User: The target is a bacterial DUF1573 domain-containing protein.

Target sequence: MESLNLIFKEVKYLDKVSNINGINLGELSNGSKHQLVFTVENKGLESLYITGIKAGCSSCTTIRTVLPDRLVVGNSTKVGKILHVGEVFDIVADFVPNFNKGKVVKNITVSYNMLTLVENADKFTDKTIIDTKSKSLILQFNAEIV

Starting minibinder: GAARLRRLLGVTSQASFQRSSRLLAESFYRMARRGKSSRALAEKQIRQIYEMAGLDLADFPYAELDQ

Predicted structure:
Amino acid sequence: MESLNLIFKEVKYLDKVSNINGINLGELSNGSKHQLVFTVENKGLESLYITGIKAGCSSCTTIRTVLPDRLVVGNSTKVGKILHVGEVFDIVADFVPNFNKGKVVKNITVSYNMLTLVENADKFTDKTIIDTKSKSLILQFNAEIV
Amino acid sequence: GAARLRRLLGVTSQASFQRSSRLLAESFYRMARRGKSSRALAEKQIRQIYEMAGLDLADFPYAELDQ
């Protein structure tokens, strides 16, 4: 009964594409700018409801979420997008480190809900089909600050 | 209503609206087949979605989804 749901598909960095979540950016200087483009996919059996996109470190990482119909700038708990099976979207992350020397690991969290149907609903609405239990996908990257 | 469904699906054209509405309705049917909801409830929601999107319920692919 195990099924995939929202998954990390790939990340682009410096014209390279990686299918490994947890991409190593290498040795970075503080203040340098790095752009990653994460692609996520619904590999499950059902449509999903994307609720939130959040960079764990808002002081070092700014994000933009690229949806077919709109751009969501920054962290959000109110994305409000149905993602059908096989559909993808991108998250563009701009990372500017400012840390002590050593290894850093950073996360972007994608929050989503499964759909459910409410037995007593008189009308179809987003309130009648969204499961209240949130799930998450963690996108990671790491670097060595020198 | 139809406007809210269109916004929820995040689509801009009528063709995209109809395509996404079909995919959502099919997802609800799969949920019912997996025991996540009753078939009667799923069929009610499918009917409402098809009506809002201007789709013909006779085209719903029961046979394909039941395989």

Advisor: All structures and outcomes here are computed predictions, not experimental measurements.

User: The binder's Lys36 forms a salt bridge with the target's Glu46. Is predicted binding lower or higher after Lys36 to His?

Advisor: Neither; essentially the same. Histidine only grazes the target's Ser3 and Glu46, so this loop's salt bridge seems dispensable. The starting design stays.

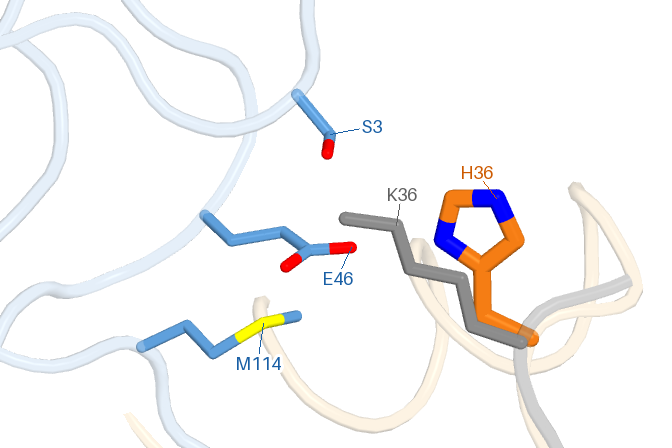
Lys36 to His near the target's Ser3, Glu46 and Met114, with the old side chain gray, the new orange and target residues blue. Here and below, any dashes link polar atoms that lie close in one sampled model; only those that persist from model to model count as bonds in the text.

User: Leu5, in the binder's first helix, rests against the target's Phe124. How does Leu5 to Val alter recognition?

Advisor: Predicted recognition worsens greatly, and no reliable bound arrangement emerges. Valine may be too short to reach the ring.

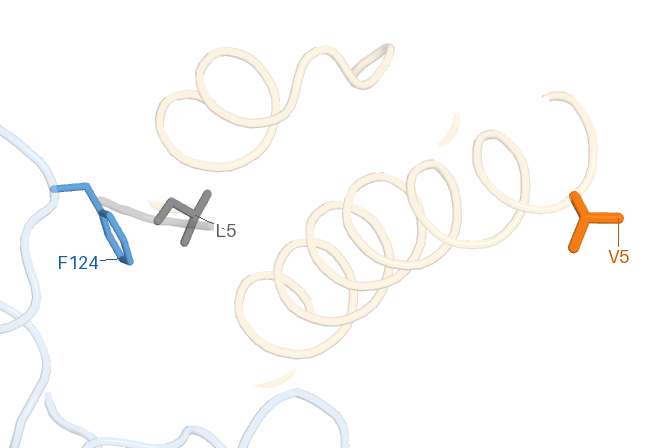
Leu5 to Val, overlaid on the earlier pose, beside the target's Phe124.

User: Ser16, in the binder's second helix, has no lasting target contact. Is the Ser16 to Glu mutant a poorer binder than the best design so far?

Advisor: No, it is predicted to bind better, and the edit is kept. Glutamate makes no lasting contact either. Elsewhere, the binder's Thr12, Leu24 and Arg34 gain packing against the target's Asp69, Ile82 and Glu46 respectively, while its Ser27 loses some. The contacts offer no direct explanation; glutamate might stabilise the helix.

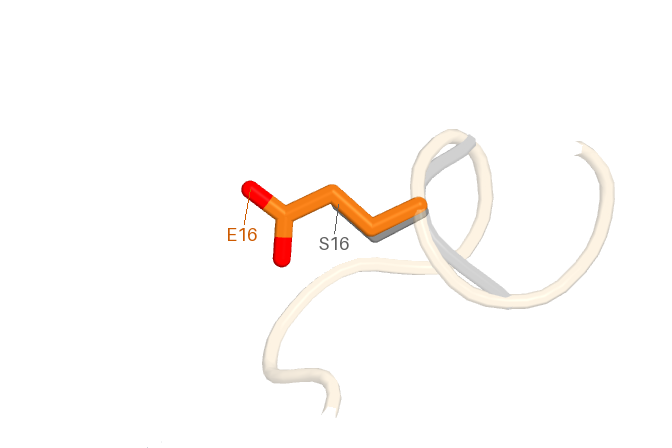
Ser16 to Glu, with no target residue close enough to draw.

User: Gln45, in the binder's third helix, touches the target's Leu117. Is predicted binding lower or higher after Gln45 to Ile?

Advisor: Higher, so this edit joins Glu16. Isoleucine meets both Leu117 and the target's Phe124, and the binder's Gln48 also gains contact with Phe124. A nonpolar side chain probably suits this oily patch better than an amide.

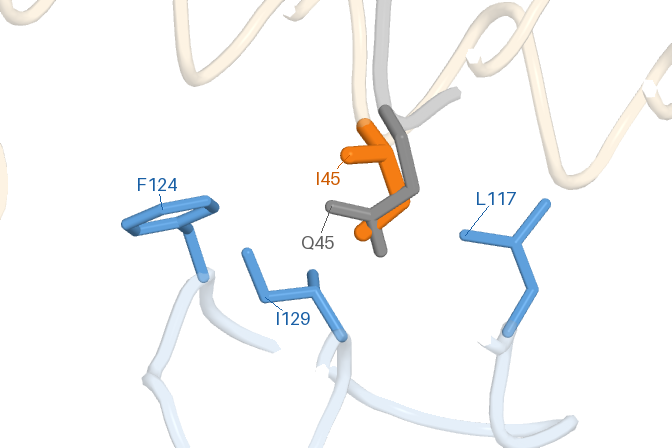
Gln45 to Ile with the target's Leu117, Phe124 and Ile129.

User: Arg34, in the binder's second helix, touches the target's Leu45 and forms a salt bridge with its Glu46. What does Arg34 to His do to recognition?

Advisor: Predicted recognition worsens. Histidine retains only Leu45, probably because it is too short and too weakly charged to pair with Glu46.

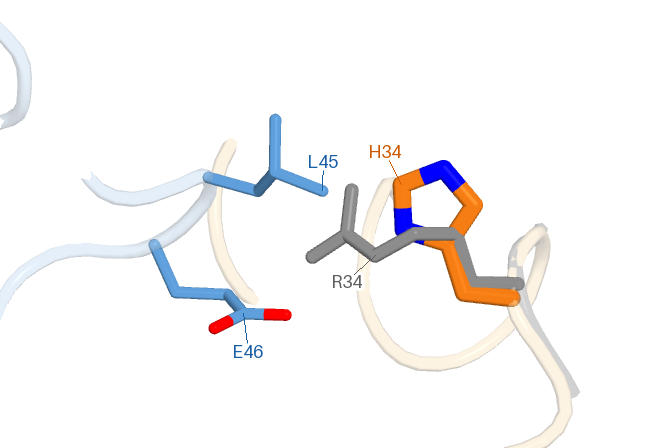
Arg34 to His with the target's Leu45 and Glu46.

User: The binder's Leu5 still contacts the target's Phe124. Does Leu5 to Phe give a poorer binder than the best design so far?

Advisor: Yes, a poorer one in the predictions. The new ring touches Phe124, but the binder's Leu8 no longer does. With valine also unfavorable, leucine's size and shape seem to matter.

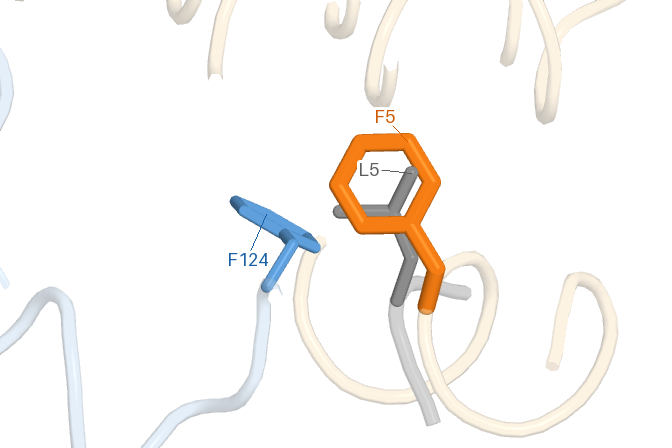
Leu5 to Phe beside the target's Phe124.

User: Leu9, in the binder's first helix, lies against the target's Ile82 and makes a backbone hydrogen bond to its Lys81. Is predicted binding lower or higher after Leu9 to Arg?

Advisor: Much lower, with no dependable placement on the target. A long, charged side chain probably fits poorly against nonpolar Ile82.

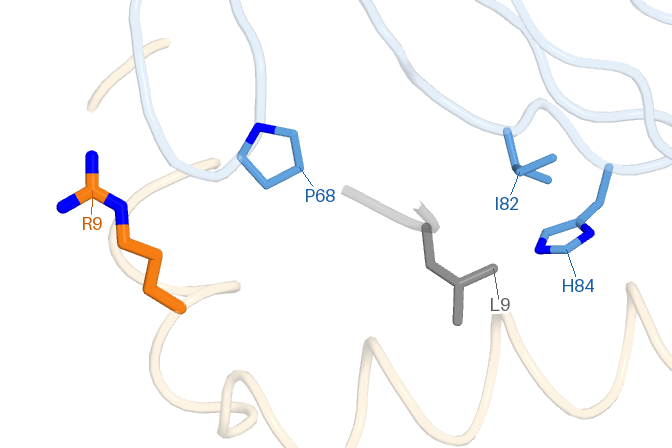
Leu9 to Arg, overlaid on the earlier pose, near the target's Pro68, Ile82 and His84.

User: How does Arg34 to Tyr, at the binder position touching the target's Leu45 and Glu46, alter recognition?

Advisor: Predicted recognition worsens. Tyrosine keeps Leu45 but loses Glu46, suggesting that a hydroxyl cannot replace the positive charge.

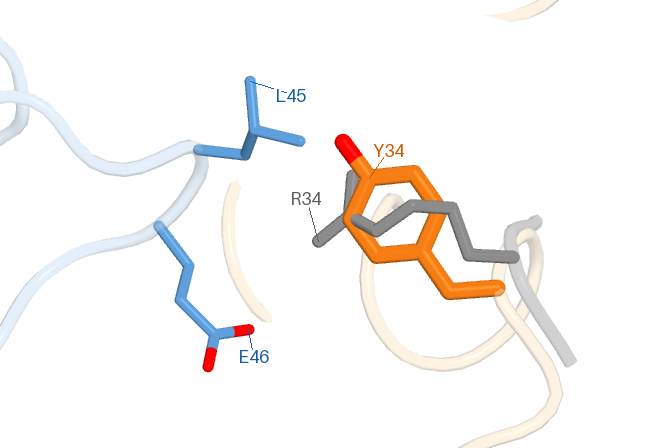
Arg34 to Tyr with the target's Leu45 and Glu46.

User: The binder's Leu9 engages the target's Lys81 and Ile82. Is the Leu9 to Phe mutant a poorer binder than the best design so far?

Advisor: Yes, it is predicted to be far poorer. The ring touches the target's Ile82 and His84, but the Lys81 hydrogen bond disappears, and the binder's Leu24 loses the target's Leu115. Being nonpolar is apparently insufficient; the bulk may displace the backbone.

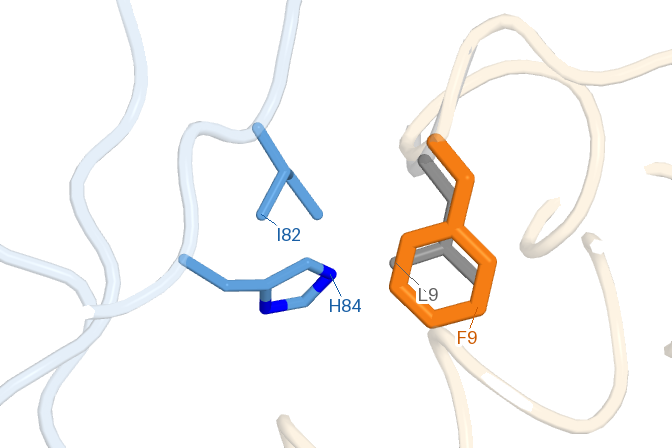
Leu9 to Phe with the target's Ile82 and His84.

User: Is predicted binding lower or higher after Arg34 to Phe, replacing the binder's contact with the target's Leu45 and Glu46?

Advisor: Lower. Phenylalanine holds neither residue steadily. Every ring tried here loses the salt bridge, which points to arginine's charge and reach as what matters.

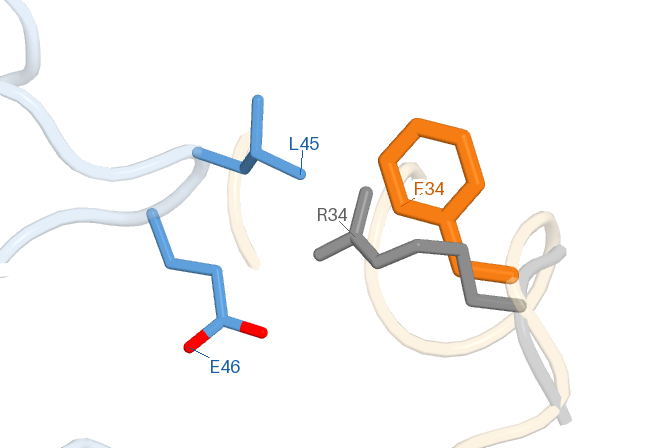
Arg34 to Phe with the target's Leu45 and Glu46.

User: Ser20, in the binder's second helix, hydrogen-bonds with the target's His84, including through the backbone. How does Ser20 to Asn alter recognition?

Advisor: Predicted recognition worsens. Asparagine still touches and hydrogen-bonds to His84, but the backbone bond is gone. The larger group may disturb a close fit.

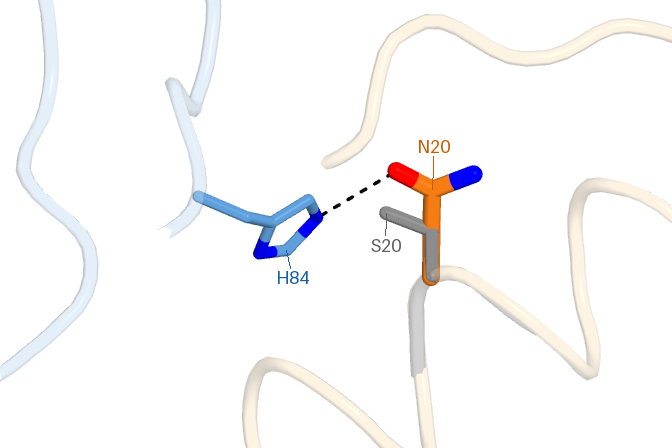
Ser20 to Asn beside the target's His84.

User: Phe28, in the binder's second helix, sits against the target's Leu115, Leu117 and Ile129. Does Phe28 to Asp give a poorer binder than the best design so far?

Advisor: Yes, far poorer by prediction, and no credible complex emerges. The likely cost is removing a large hydrophobic anchor and placing a charge among oily side chains.

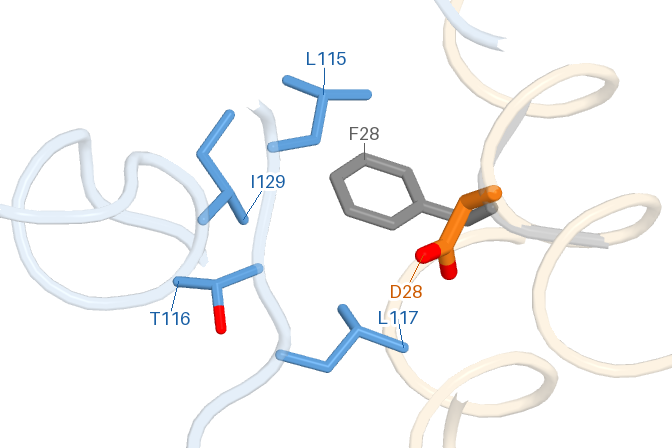
Phe28 to Asp, overlaid on the earlier pose, with the target's Leu115, Thr116, Leu117 and Ile129.

User: The binder's Ser20 hydrogen-bonds to the target's His84. Is predicted binding lower or higher after Ser20 to Gly?

Advisor: Lower. Glycine hardly reaches His84, and the hydrogen bonds vanish. Taken with asparagine, this suggests the site wants a small side chain that can still hydrogen-bond.

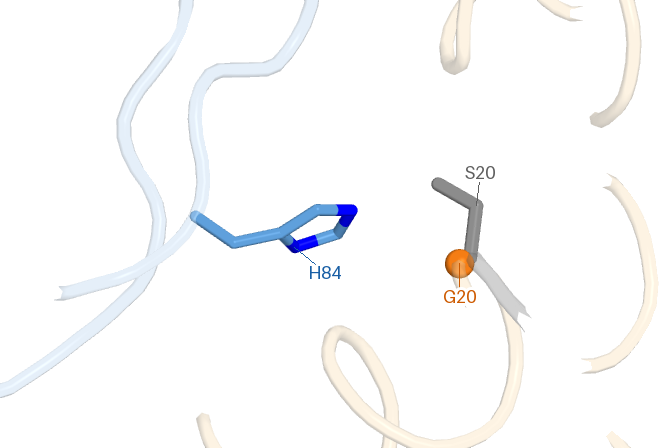
Ser20 to Gly beside the target's His84.

User: Leu24, in the binder's second helix, contacts the target's Leu115 and Phe124. What does Leu24 to Tyr do to recognition?

Advisor: Predicted recognition worsens sharply. Tyrosine keeps those partners and adds the target's Ile82, His84 and Ile129, but the binder's Arg34 and Gln48 lose packing against the target's Glu46 and Phe124 respectively. The extra contacts may reflect crowding.

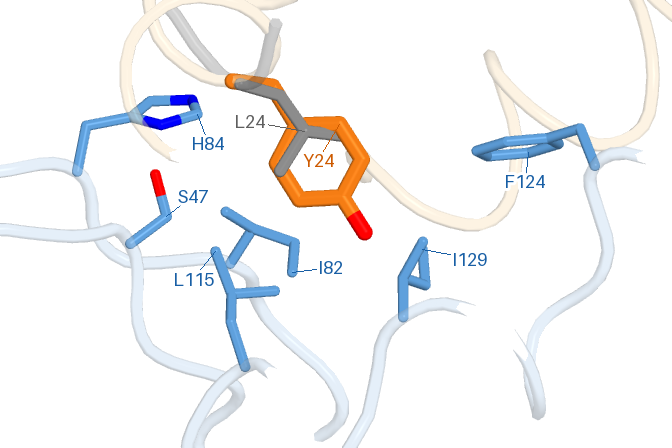
Leu24 to Tyr among the target's Ser47, Ile82, His84, Leu115, Phe124 and Ile129.

User: Is Leu9 to Tyr, where the binder meets the target's Lys81 and Ile82, poorer than the best design so far?

Advisor: Yes, predicted binding is far poorer, with no trustworthy docked structure. Like arginine and phenylalanine, tyrosine is larger than leucine, so space here is probably tight.

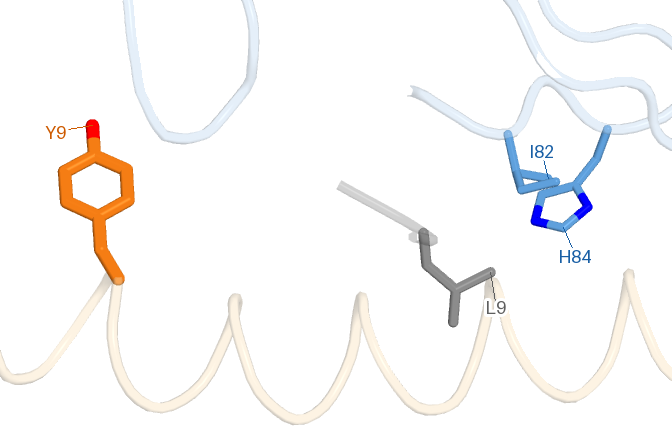
Leu9 to Tyr, overlaid on the earlier pose, with the target's Ile82 and His84.

User: Gln48, in the binder's third helix, touches the target's Lys123 and Phe124 and hydrogen-bonds to the backbone of Asp122 and Phe124. Is predicted binding lower or higher after Gln48 to Tyr?

Advisor: Neither; about the same, so Gln48 stays. Tyrosine retains only packing against Phe124, which the binder's Met52 stops touching. Contact between the rings may offset the lost hydrogen bonds.

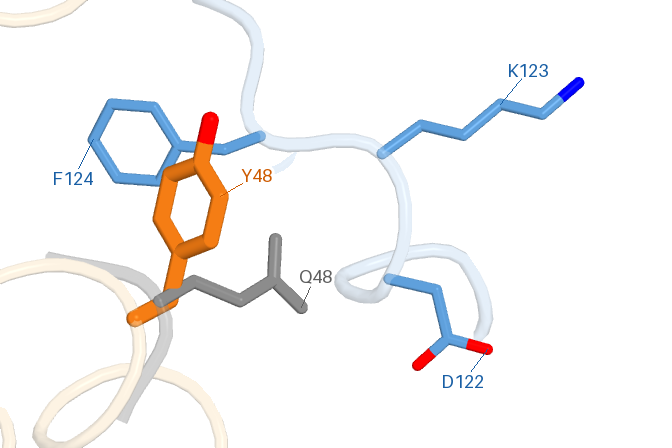
Gln48 to Tyr with the target's Asp122, Lys123 and Phe124.

User: Ser37, in a binder loop, touches the target's Leu117. How does Ser37 to Leu alter recognition?

Advisor: Predicted recognition is essentially unchanged, and Ser37 stays. Leucine also touches Leu117, while the binder's Leu24 and Phe28 lose the target's Leu115. Any gain from the oilier side chain may be cancelled by such shifts.

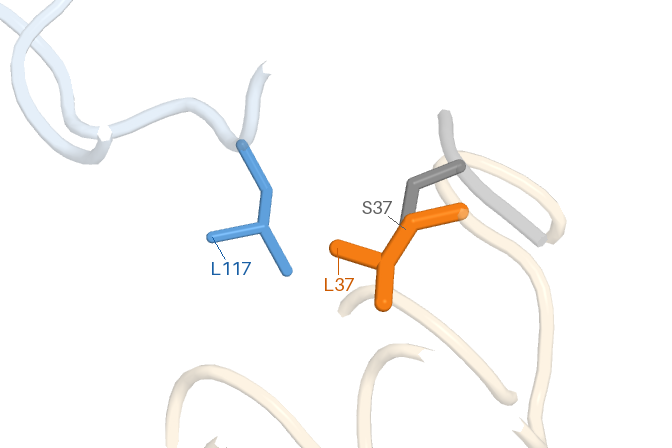
Ser37 to Leu beside the target's Leu117.

User: Leu8, in the binder's first helix, contacts the target's Tyr49, Ile82 and Phe124, with a backbone hydrogen bond to Ile82. Is the Leu8 to Ile mutant a poorer binder than the best design so far?

Advisor: No, it is predicted to bind better, and the edit is kept. Isoleucine still touches Ile82 and Phe124 and adds the target's Asp126, giving up Tyr49 and the hydrogen bond. The binder's Arg4 and Ser20 gain packing against the target's Thr125 and His84 respectively. The different branching may seat the helix better, though the contacts do not settle it.

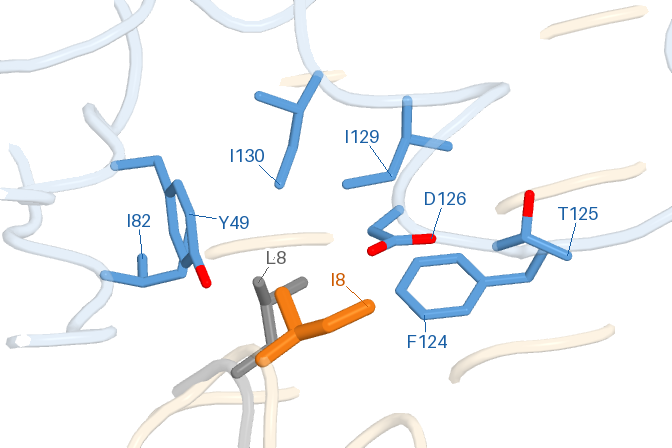
Leu8 to Ile among the target's Tyr49, Ile82, Phe124, Thr125, Asp126, Ile129 and Ile130.

User: Which design comes out best overall?

Advisor: The one combining Ser16 to Glu, Gln45 to Ile and Leu8 to Ile. It is predicted to bind far better than the start, with a confidently modelled interface.

Final sequence: GAARLRRILGVTSQAEFQRSSRLLAESFYRMARRGKSSRALAEKIIRQIYEMAGLDLADFPYAELDQ

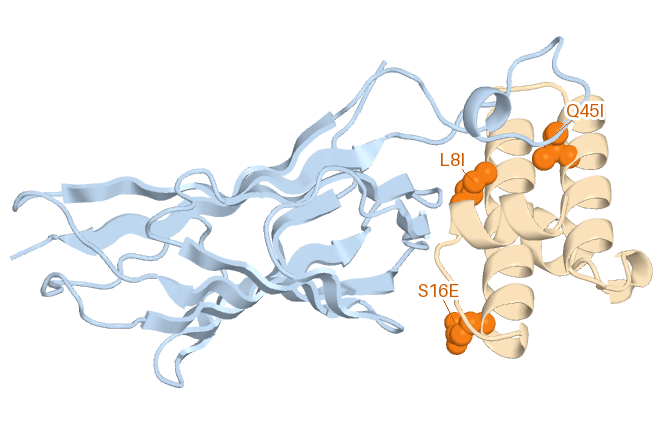
The final complex, with the target pale blue, the binder pale orange and side chains that differ from the start as orange spheres.

User: What does this target want from a binder?

Advisor: The predictions favor closely fitted nonpolar side chains over the target's Ile82, Leu115, Leu117, Phe124 and Ile129. On the binder, that means Leu5, Leu9 and Leu24, Ile8 and Ile45, and a large hydrophobic residue like Phe28.

Around that core, they favor the binder's small, polar Ser20 against the target's His84, and its long, positive Arg34 against the target's Glu46. The binder's Glu16 is favored without lasting contact, while its positions 36, 37 and 48 tolerate the alternatives tried.

In the binder, the predictions argue against enlarging Leu5, Leu9, Ser20 or Leu24, shrinking Leu5 or Ser20, putting a charge at position 9 or 28, and replacing Arg34 with a ring.